The target is a co-chaperone protein HscB homolog from Betaproteobacteria.

Target sequence: MDILTKSHFELLGLPERFEVDTAELQQAYRRLQGAVHPDRFAAAGATERRIAMQLATRANEAYRTLLEPGRRAAYLCERHGVPLQAETNTAMSRAFLLQQMEWREALEEARIARDAGALAGLARLLCDHRDRLLAEIASAIDREHDFTRAADAVRRWMFVDKFGAEVAAVEDGLAA

Starting minibinder sequence: SEEDDEEVAEFLESILEKMFKANRAIHEAAASGGDGDEASDAAEEALEDVIQQFFGEIDAFLRRRARRRREREEEERR

Predicted starting complex, target first:
């Protein structure tokens, strides 16, 4: 019963922080899945099989949530009372939104001109910006314990991540 | 130009208000849902949809500006 009420970090035996070693996370997940796999409980009673299935589902949820930086940060913010959908909508400054418009205009210009160099440059800029946002999230959560600032950074990260997917799609379209 | 900058600023203020209202509606719906995990997943999906809508509005705004510039340039050539 205590295992079913554990956080994702507690369930996987990991320290509760944003910076996560991906290899350690994967190893913890595989170990837990092996221990609670339904095959190990084929001869067990119905209650034990049901608990094992619940734990396997919990392990999958924990892994999926902690593997992706955005989901991990959102989860940590929510655990500390700052869900991403909170009414404080100060995450989006005018400067950030203006930058989004400039980037989208650059993407359209590069697409029309079929300018692969401009697309590659834009993709590099987005990777750099995404990395800076991830560092901001890590500092806010792990050093400052400022989950309001972390949630604001996660919302900005979501915009950058989705725009990066659009840039990749345009690059793929040029190759065709 | 200073007129273009102000037009952009006005657009951004209007879209921020729309996004704020959409996020507020999502928050209110999630608070009434009951199951924390299901409500959180639905809210995250709705936030992603708001981002896509926002990108669409930016693109439409930029296309309108680009079209007006081309129309002005054609008028001046006549």
């Amino acid at each position: 019963m205590d295992i079913l009420t554990k956080s994702h970090f507690e369930l996987l035996g990991l320290p509760e922080r944003f910076e996560v070693d991906t290899a350690e996370l994967q190893q913890a997940y595989r170990r837990l899945q092996g221990a609670v796999h339904p095959d190990r409980f084929a001869a067990a009673g119905a209650t034990e099989r049901r608990i094992a299935m619940q734990l396997a589902t919990r392990a999958n949820e924990a892994y999926r949530t902690l593997l992706e930086p955005g989901r991990r940060a959102a989860y940590l913010c929510e655990r500390h009372g700052v869900p991403l959908q909170a009414e404080t909508n100060t995450a989006m400054s005018r400067a950030f939104l203006l930058q989004q418009m400039e980037w989208r205009e650059a993407l359209e210009e590069a697409r029309i001109a079929r300018d692969a160099g401009a697309l590659a440059g834009l993709a590099r800029l987005l990777c750099d910006h995404r990395d800076r946002l991830l560092a901001e999230i890590a500092s806010a959560i792990d050093r400052e314990h400022d989950f309001t600032r972390a949630a604001d950074a996660v919302r900005r990260w979501m915009f950058v991540d989705k725009f990066g997917a659009e840039v990749a799609a345009v690059e793929d379209g040029l190759a065709a | 130009s200073e007129e273009d900058d102000e037009e952009v600023a006005e657009f951004l203020e209007s879209i921020l208000e729309k996004m704020f209202k959409a996020n507020r509606a999502i928050h209110e719906a999630a608070a009434s849902g009951g199951d924390g995990d299901e409500a959180s997943d639905a809210a995250e999906e709705a936030l992603e949809d708001v981002i896509q809508q926002f990108f669409g509005e930016i693109d439409a705004f930029l296309r309108r500006r680009a079209r007006r510039r081309r129309e002005r340039e054609e008028e001046e050539r006549r």

All the structures and binding effects described here are computed predictions, and none has been measured.

The binder's Ile58, in its second helix, rests against the target's Met101 and Arg104. What's the likely effect of I58Q? A large loss in predicted binding. The mutant has no reliable predicted pose, so its contacts are unknown, but a polar amide is plausibly a poor substitute for a hydrocarbon beside methionine. The starting design remains the running best.

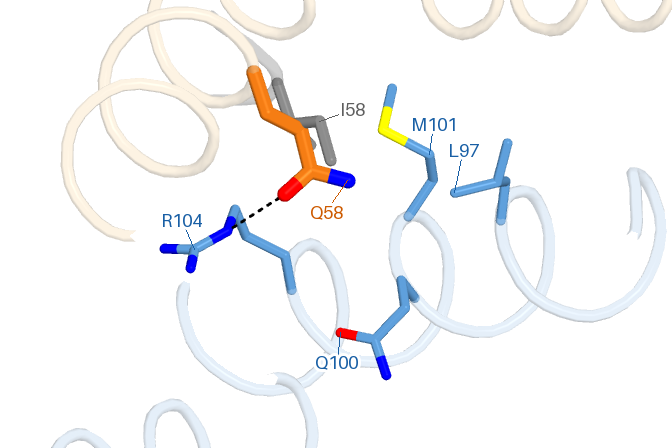
I58Q near the target's Leu97, Gln100, Met101 and Arg104, with the old side chain in gray, the new one in orange and target residues in blue. Each close-up shows one of several predicted models, with close polar atoms joined by dashes; only those that persist from model to model count as bonds in the text.

Next door, the binder's Asp59 forms a salt bridge with the target's Arg104. Suppose D59T were present. Would this become a poorer binder? Yes, a much poorer one by prediction, and Asp59 stays. This mutant cannot be placed with confidence either. Threonine lacks the charge that pairs with arginine, and its branching is not ideal in a helix, so either could be responsible.

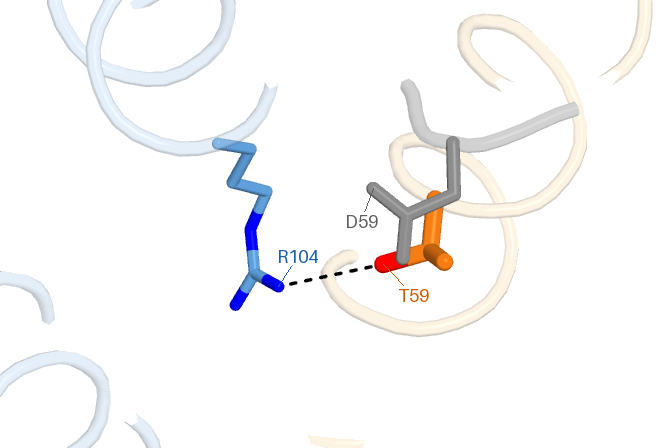
D59T beside the target's Arg104.

Back to the binder's Ile58 and its contacts with the target's Met101 and Arg104. Up, down or flat: where does I58Y send predicted binding? Sharply down, again without a trustworthy pose. With both glutamine and tyrosine rejected, the site seems to favor a compact, nonpolar side chain.

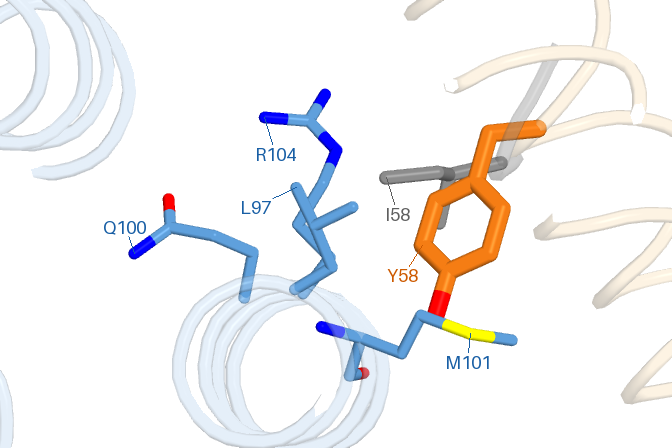
I58Y laid onto the earlier design's pose, with the target's Leu97, Gln100, Met101 and Arg104.

Ile51, also in the binder's second helix, nestles against the target's Met158, Phe159 and Lys162. Is I51W a good idea or a bad idea for binding? A bad idea, as predicted binding drops, so the mutation is set aside. No dependable pose emerges. Tryptophan may simply be too large for the space that isoleucine fills.

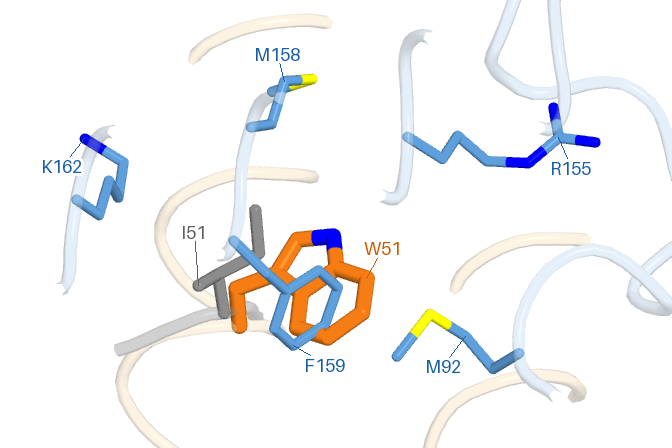
I51W laid onto the earlier design's pose, with the target's Met92, Arg155, Met158, Phe159 and Lys162.

Earlier in that helix, the binder's Glu44 makes a salt bridge with the target's Arg71. Does E44W strengthen the binder's hold? Yes, predicted binding is far stronger, and this mutant becomes the running best.

Trp44 lies against the target's Gly70, Arg71, Ala74, Leu84 and Met158. The ring probably covers a largely nonpolar patch that glutamate left unused. The target's Arg71 also finds a new salt bridge partner in the binder's Asp41, and the binder's Asn23 gains a hydrogen bond to the target's Arg155.

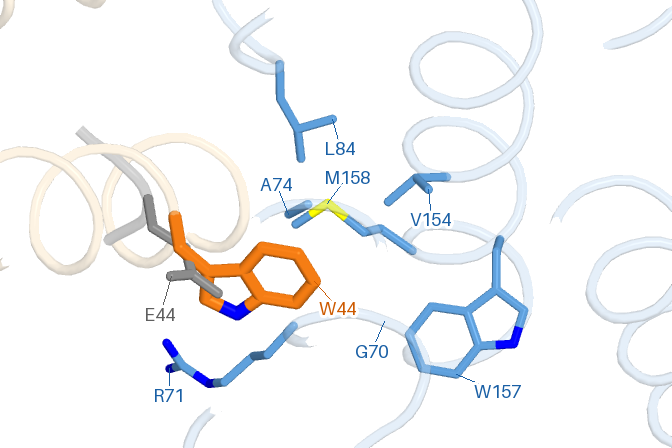
E44W among the target's Gly70, Arg71, Ala74, Leu84, Val154, Trp157 and Met158.

Farther along the second helix, the binder's Leu62 touches the target's Met101, Arg104 and Glu105. What's the likely effect of adding L62E? A loss in predicted binding, so the leucine stays. Glu62 gives up that packing and puts a negative charge near the target's Glu105, which suggests repulsion. Elsewhere, the binder's Trp44 reaches the target's Val154, while the hydrogen bond from the binder's Asn23 disappears.

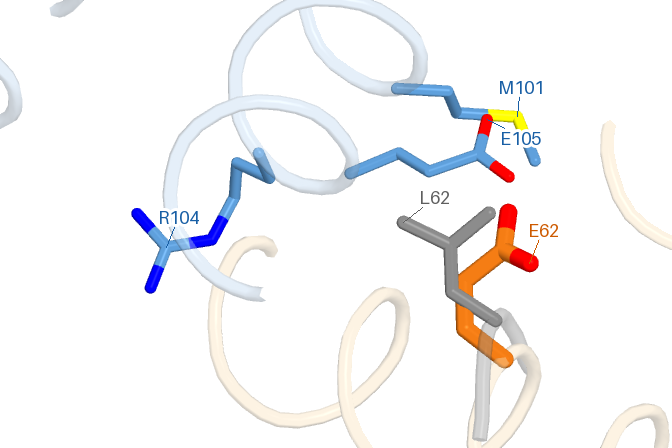
L62E with the target's Met101, Arg104 and Glu105.

Ile15, in the binder's first helix, contacts the target's Leu97, while the binder's Trp44 covers the patch around the target's Ala74 and Leu84. Suppose I15V/W44L were present. Would binding suffer? No, it is predicted to be about as good as before, and the running best is unchanged.

Val15 has no lasting target contact, and packing shifts along the first helix, but Leu44 touches the same residues that tryptophan did. Although neither mutation is tested alone, this suggests that nonpolar coverage matters more at position 44 than an aromatic ring does.

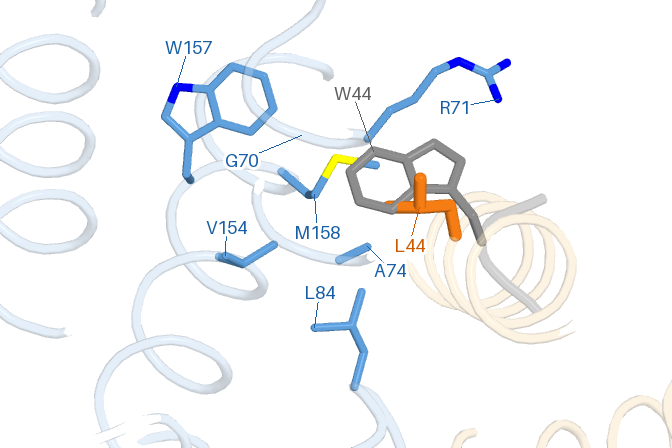
W44L among the target's Gly70, Arg71, Ala74, Leu84, Val154, Trp157 and Met158.

Leu47, in the binder's second helix, leans on the target's Leu84. Does L47E move predicted binding up, down or neither? Neither, and it is not kept. Glu47 forms a salt bridge with the target's Arg155 and touches its Met158. The new charge pair may just repay the cost of losing a hydrophobic contact and drawing a carboxylate away from water.

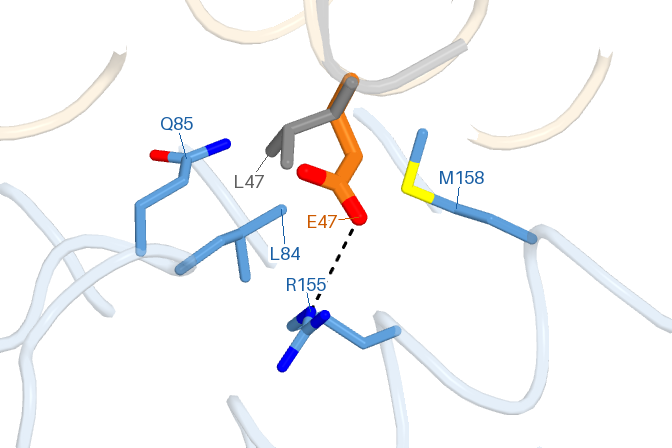
L47E with the target's Leu84, Gln85, Arg155 and Met158.

In the first helix, the binder's Leu12 meets the target's Arg94, Leu97, Leu98 and Met101. In the second, its Ser40 hydrogen-bonds to the target's Glu78. So, L12V/S40R: good idea or bad? Good idea, as predicted affinity rises, and the pair joins E44W in the running best.

Val12 keeps its contacts apart from Met101. Arg40 forms a salt bridge with the target's Glu78 and lays its long side chain against Ala74 and Tyr75 there. The binder's Asp37 also gains a hydrogen bond to the target's His8, and the binder's Trp44 extends to the target's Val154 and Trp157. The arginine offers an appealing explanation, but the credit belongs to the pair, since neither is tried separately.

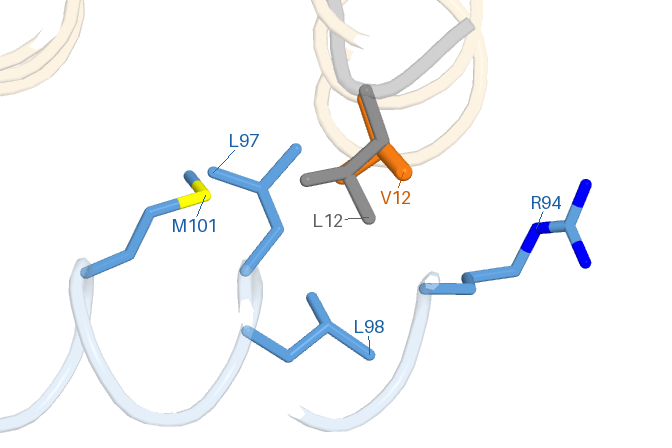
L12V with the target's Arg94, Leu97, Leu98 and Met101.

Phe11, in the binder's first helix, sits against the target's Met101. Does F11L tighten the grip? No, binding is predicted to weaken, so phenylalanine stays.

Leu11 still touches Met101. Nearby, the binder's Val12 loses the target's Leu98 and the binder's Leu62 loses the target's Arg104, though other contacts appear. These shifts don't clearly explain the drop. An aromatic face may suit methionine's sulfur better than leucine does.

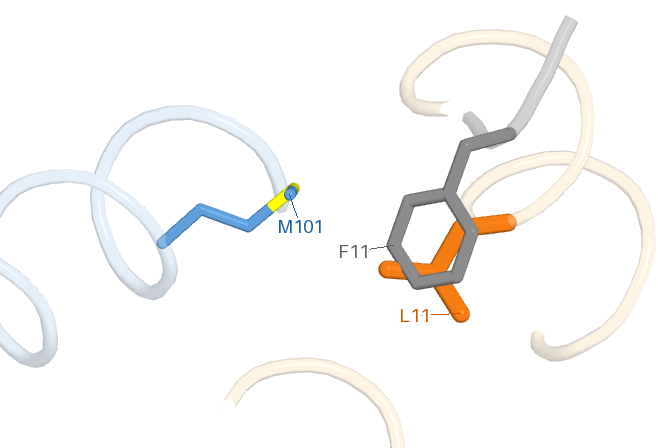
F11L beside the target's Met101.

Phe20, in the same binder helix, only grazes the target's Asn89. What's the likely effect of F20L? No real change in predicted binding, and the running best stands. Leu20 makes no consistent target contact, so the position appears peripheral. The binder's Asn23 picks up a hydrogen bond to the backbone of the target's Asn89, and its Leu47 meets the target's Arg155, with no net benefit.

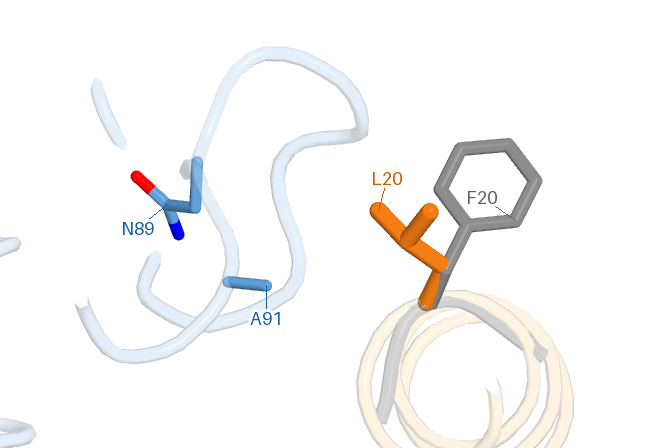
F20L near the target's Asn89 and Ala91.

The binder's Ala30, in the first helix, touches the target's Gln85, and its Leu62 still lies against the target's Met101, Arg104 and Glu105. Suppose A30R/L62N were present. Would the binder be poorer for it? No, predicted binding is much the same, and neither mutation is carried forward.

Arg30 forms a salt bridge with the target's Glu78, and Asn62 hydrogen-bonds to the backbone of the target's Met101. Asparagine is neutral, so the earlier loss with L62E may owe more to charge than to the missing leucine, although A30R could be masking a cost.

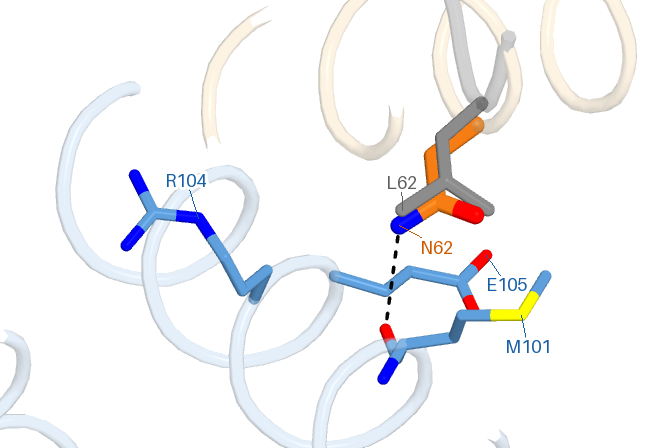
L62N, from the A30R/L62N mutant, with the target's Met101, Arg104 and Glu105.

Phe54, in the binder's second helix, just brushes the target's Met92 and Phe159, while the binder's Leu62 packs around the target's Met101. Up, down or flat for F54M/L62N? Flat, by prediction, so the running best holds. Met54 has no persistent target contact, and Asn62 repeats its backbone hydrogen bond. Seeing this with a different companion strengthens the case that position 62 accepts a neutral polar residue.

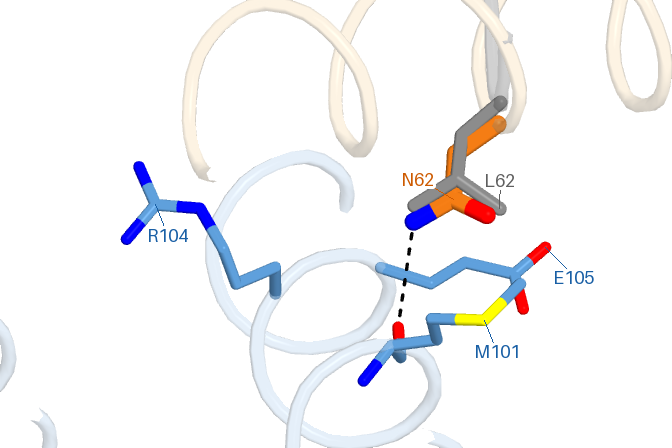
L62N, from the F54M/L62N mutant, with the target's Met101, Arg104 and Glu105.

Glu13, in the binder's first helix, forms a salt bridge with the target's Arg94. How about E13Q, good idea or bad? Neither, really. Predicted binding holds steady, and Glu13 is retained. Gln13 makes only glancing contact with the arginine, so the bridge seems to add little, perhaps because water competes for both charges.

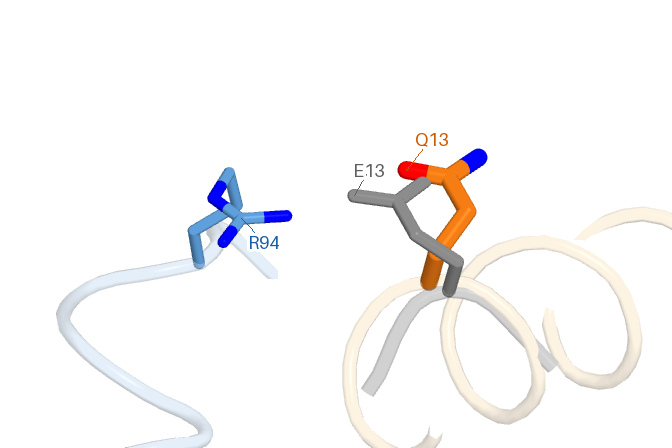
E13Q beside the target's Arg94.

In the second helix, the binder's Asp37 hydrogen-bonds to the target's His8 while sitting near the like-charged Glu61. The binder's Phe55 packs against the target's Arg104, Phe159, Lys162 and Phe163. Does D37G/F55R strengthen the hold? No, predicted binding gets weaker, and both mutations are dropped.

Gly37 loses touch with the target. Arg55 forms a salt bridge with the target's Glu166, but it leaves the phenylalanines and brings its positive charge close to the target's Arg104. The binder's Ile51 also loses the target's Lys162. Lost aromatic packing is a plausible cause, but glycine could also loosen the helix, and the two effects cannot be separated.

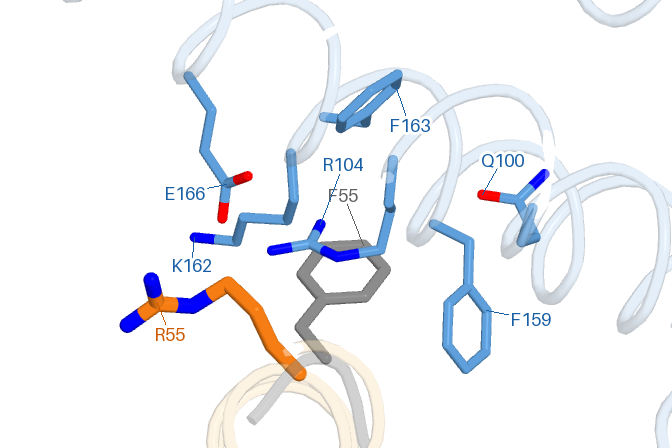
F55R with the target's Gln100, Arg104, Phe159, Lys162, Phe163 and Glu166.

His27, in the binder's first helix, lightly touches the target's Gln85, and the binder's Leu47 now rests on the target's Met158. What's the likely effect of H27D/L47E? Little difference in predicted binding, leaving the running best in place.

Asp27 settles against Gln85, and Glu47 again pairs with the target's Arg155 while touching Met158. Other contacts shuffle, including some lost packing between the binder's Arg40 and the target's Glu78. As before, the added salt bridge looks like an even trade.

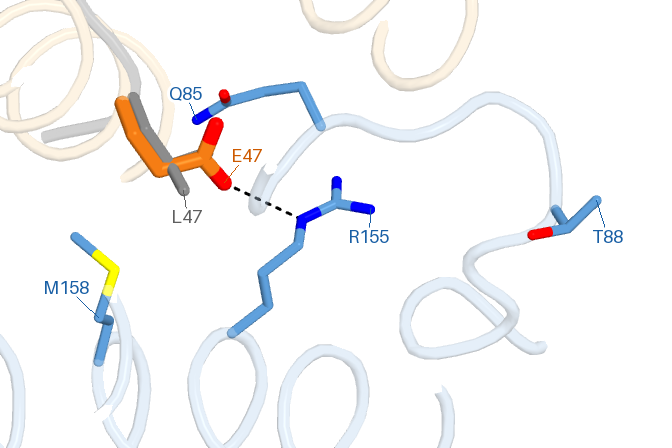
L47E with the target's Gln85, Thr88, Arg155 and Met158.

The binder's Glu13 pairs with the target's Arg94, and its Phe54 skims the target's Met92 and Phe159. Suppose E13A/F54L were present. Would this be a poorer binder? No, it is predicted to bind about as well, and it is not adopted. Neither Ala13 nor Leu54 keeps a regular target contact, which fits the earlier signs that these side chains contribute little at the interface.

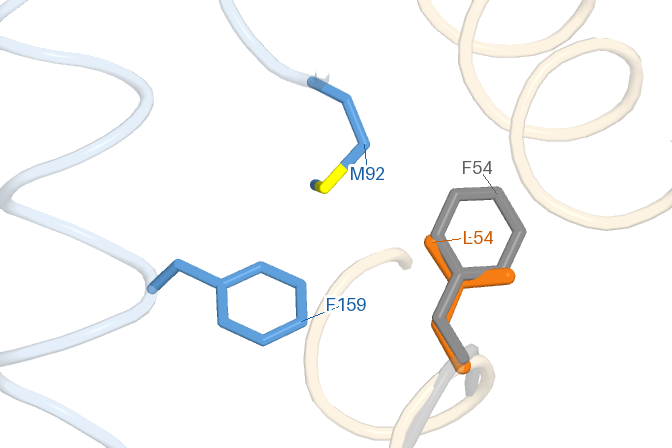
F54L near the target's Met92 and Phe159.

The best design overall is L12V/S40R/E44W, which has a confidently modelled interface and is predicted to bind far better than the start.

Final sequence: SEEDDEEVAEFVESILEKMFKANRAIHEAAASGGDGDEARDAAWEALEDVIQQFFGEIDAFLRRRARRRREREEEERR

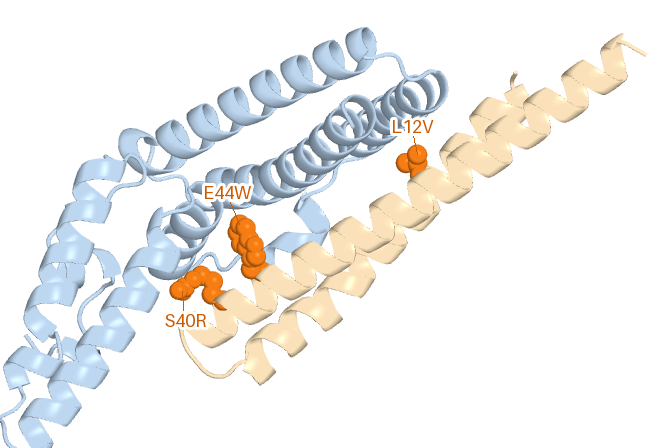
The final complex, with the target in pale blue, the binder in pale orange and the side chains that differ from the start as orange spheres.

So what does this target want? The predictions favor a large hydrophobic side chain at binder position 44, covering the patch around the target's Ala74, Leu84 and Met158. Tryptophan gives the largest predicted gain, and leucine appears to serve too. They also favor the binder's Arg40, facing the target's Glu78, in combination with Val12.

Along the rest of the binder, the predictions favor compact hydrophobic residues at 51 and 58, phenylalanine at 11 against the target's Met101, and aspartate at 59 opposite the target's Arg104. Phe55 probably belongs against the target's Phe159 and Phe163, though it is changed only alongside Asp37. Binder positions 13, 20, 47 and 54 tolerate the replacements tried.

The predictions argue against bulky aromatics at binder positions 51 and 58, a polar residue at 58, and a negative charge at 62 beside the target's Glu105. They also caution against giving up hydrophobic packing merely to gain a salt bridge, a trade that brings no predicted improvement here.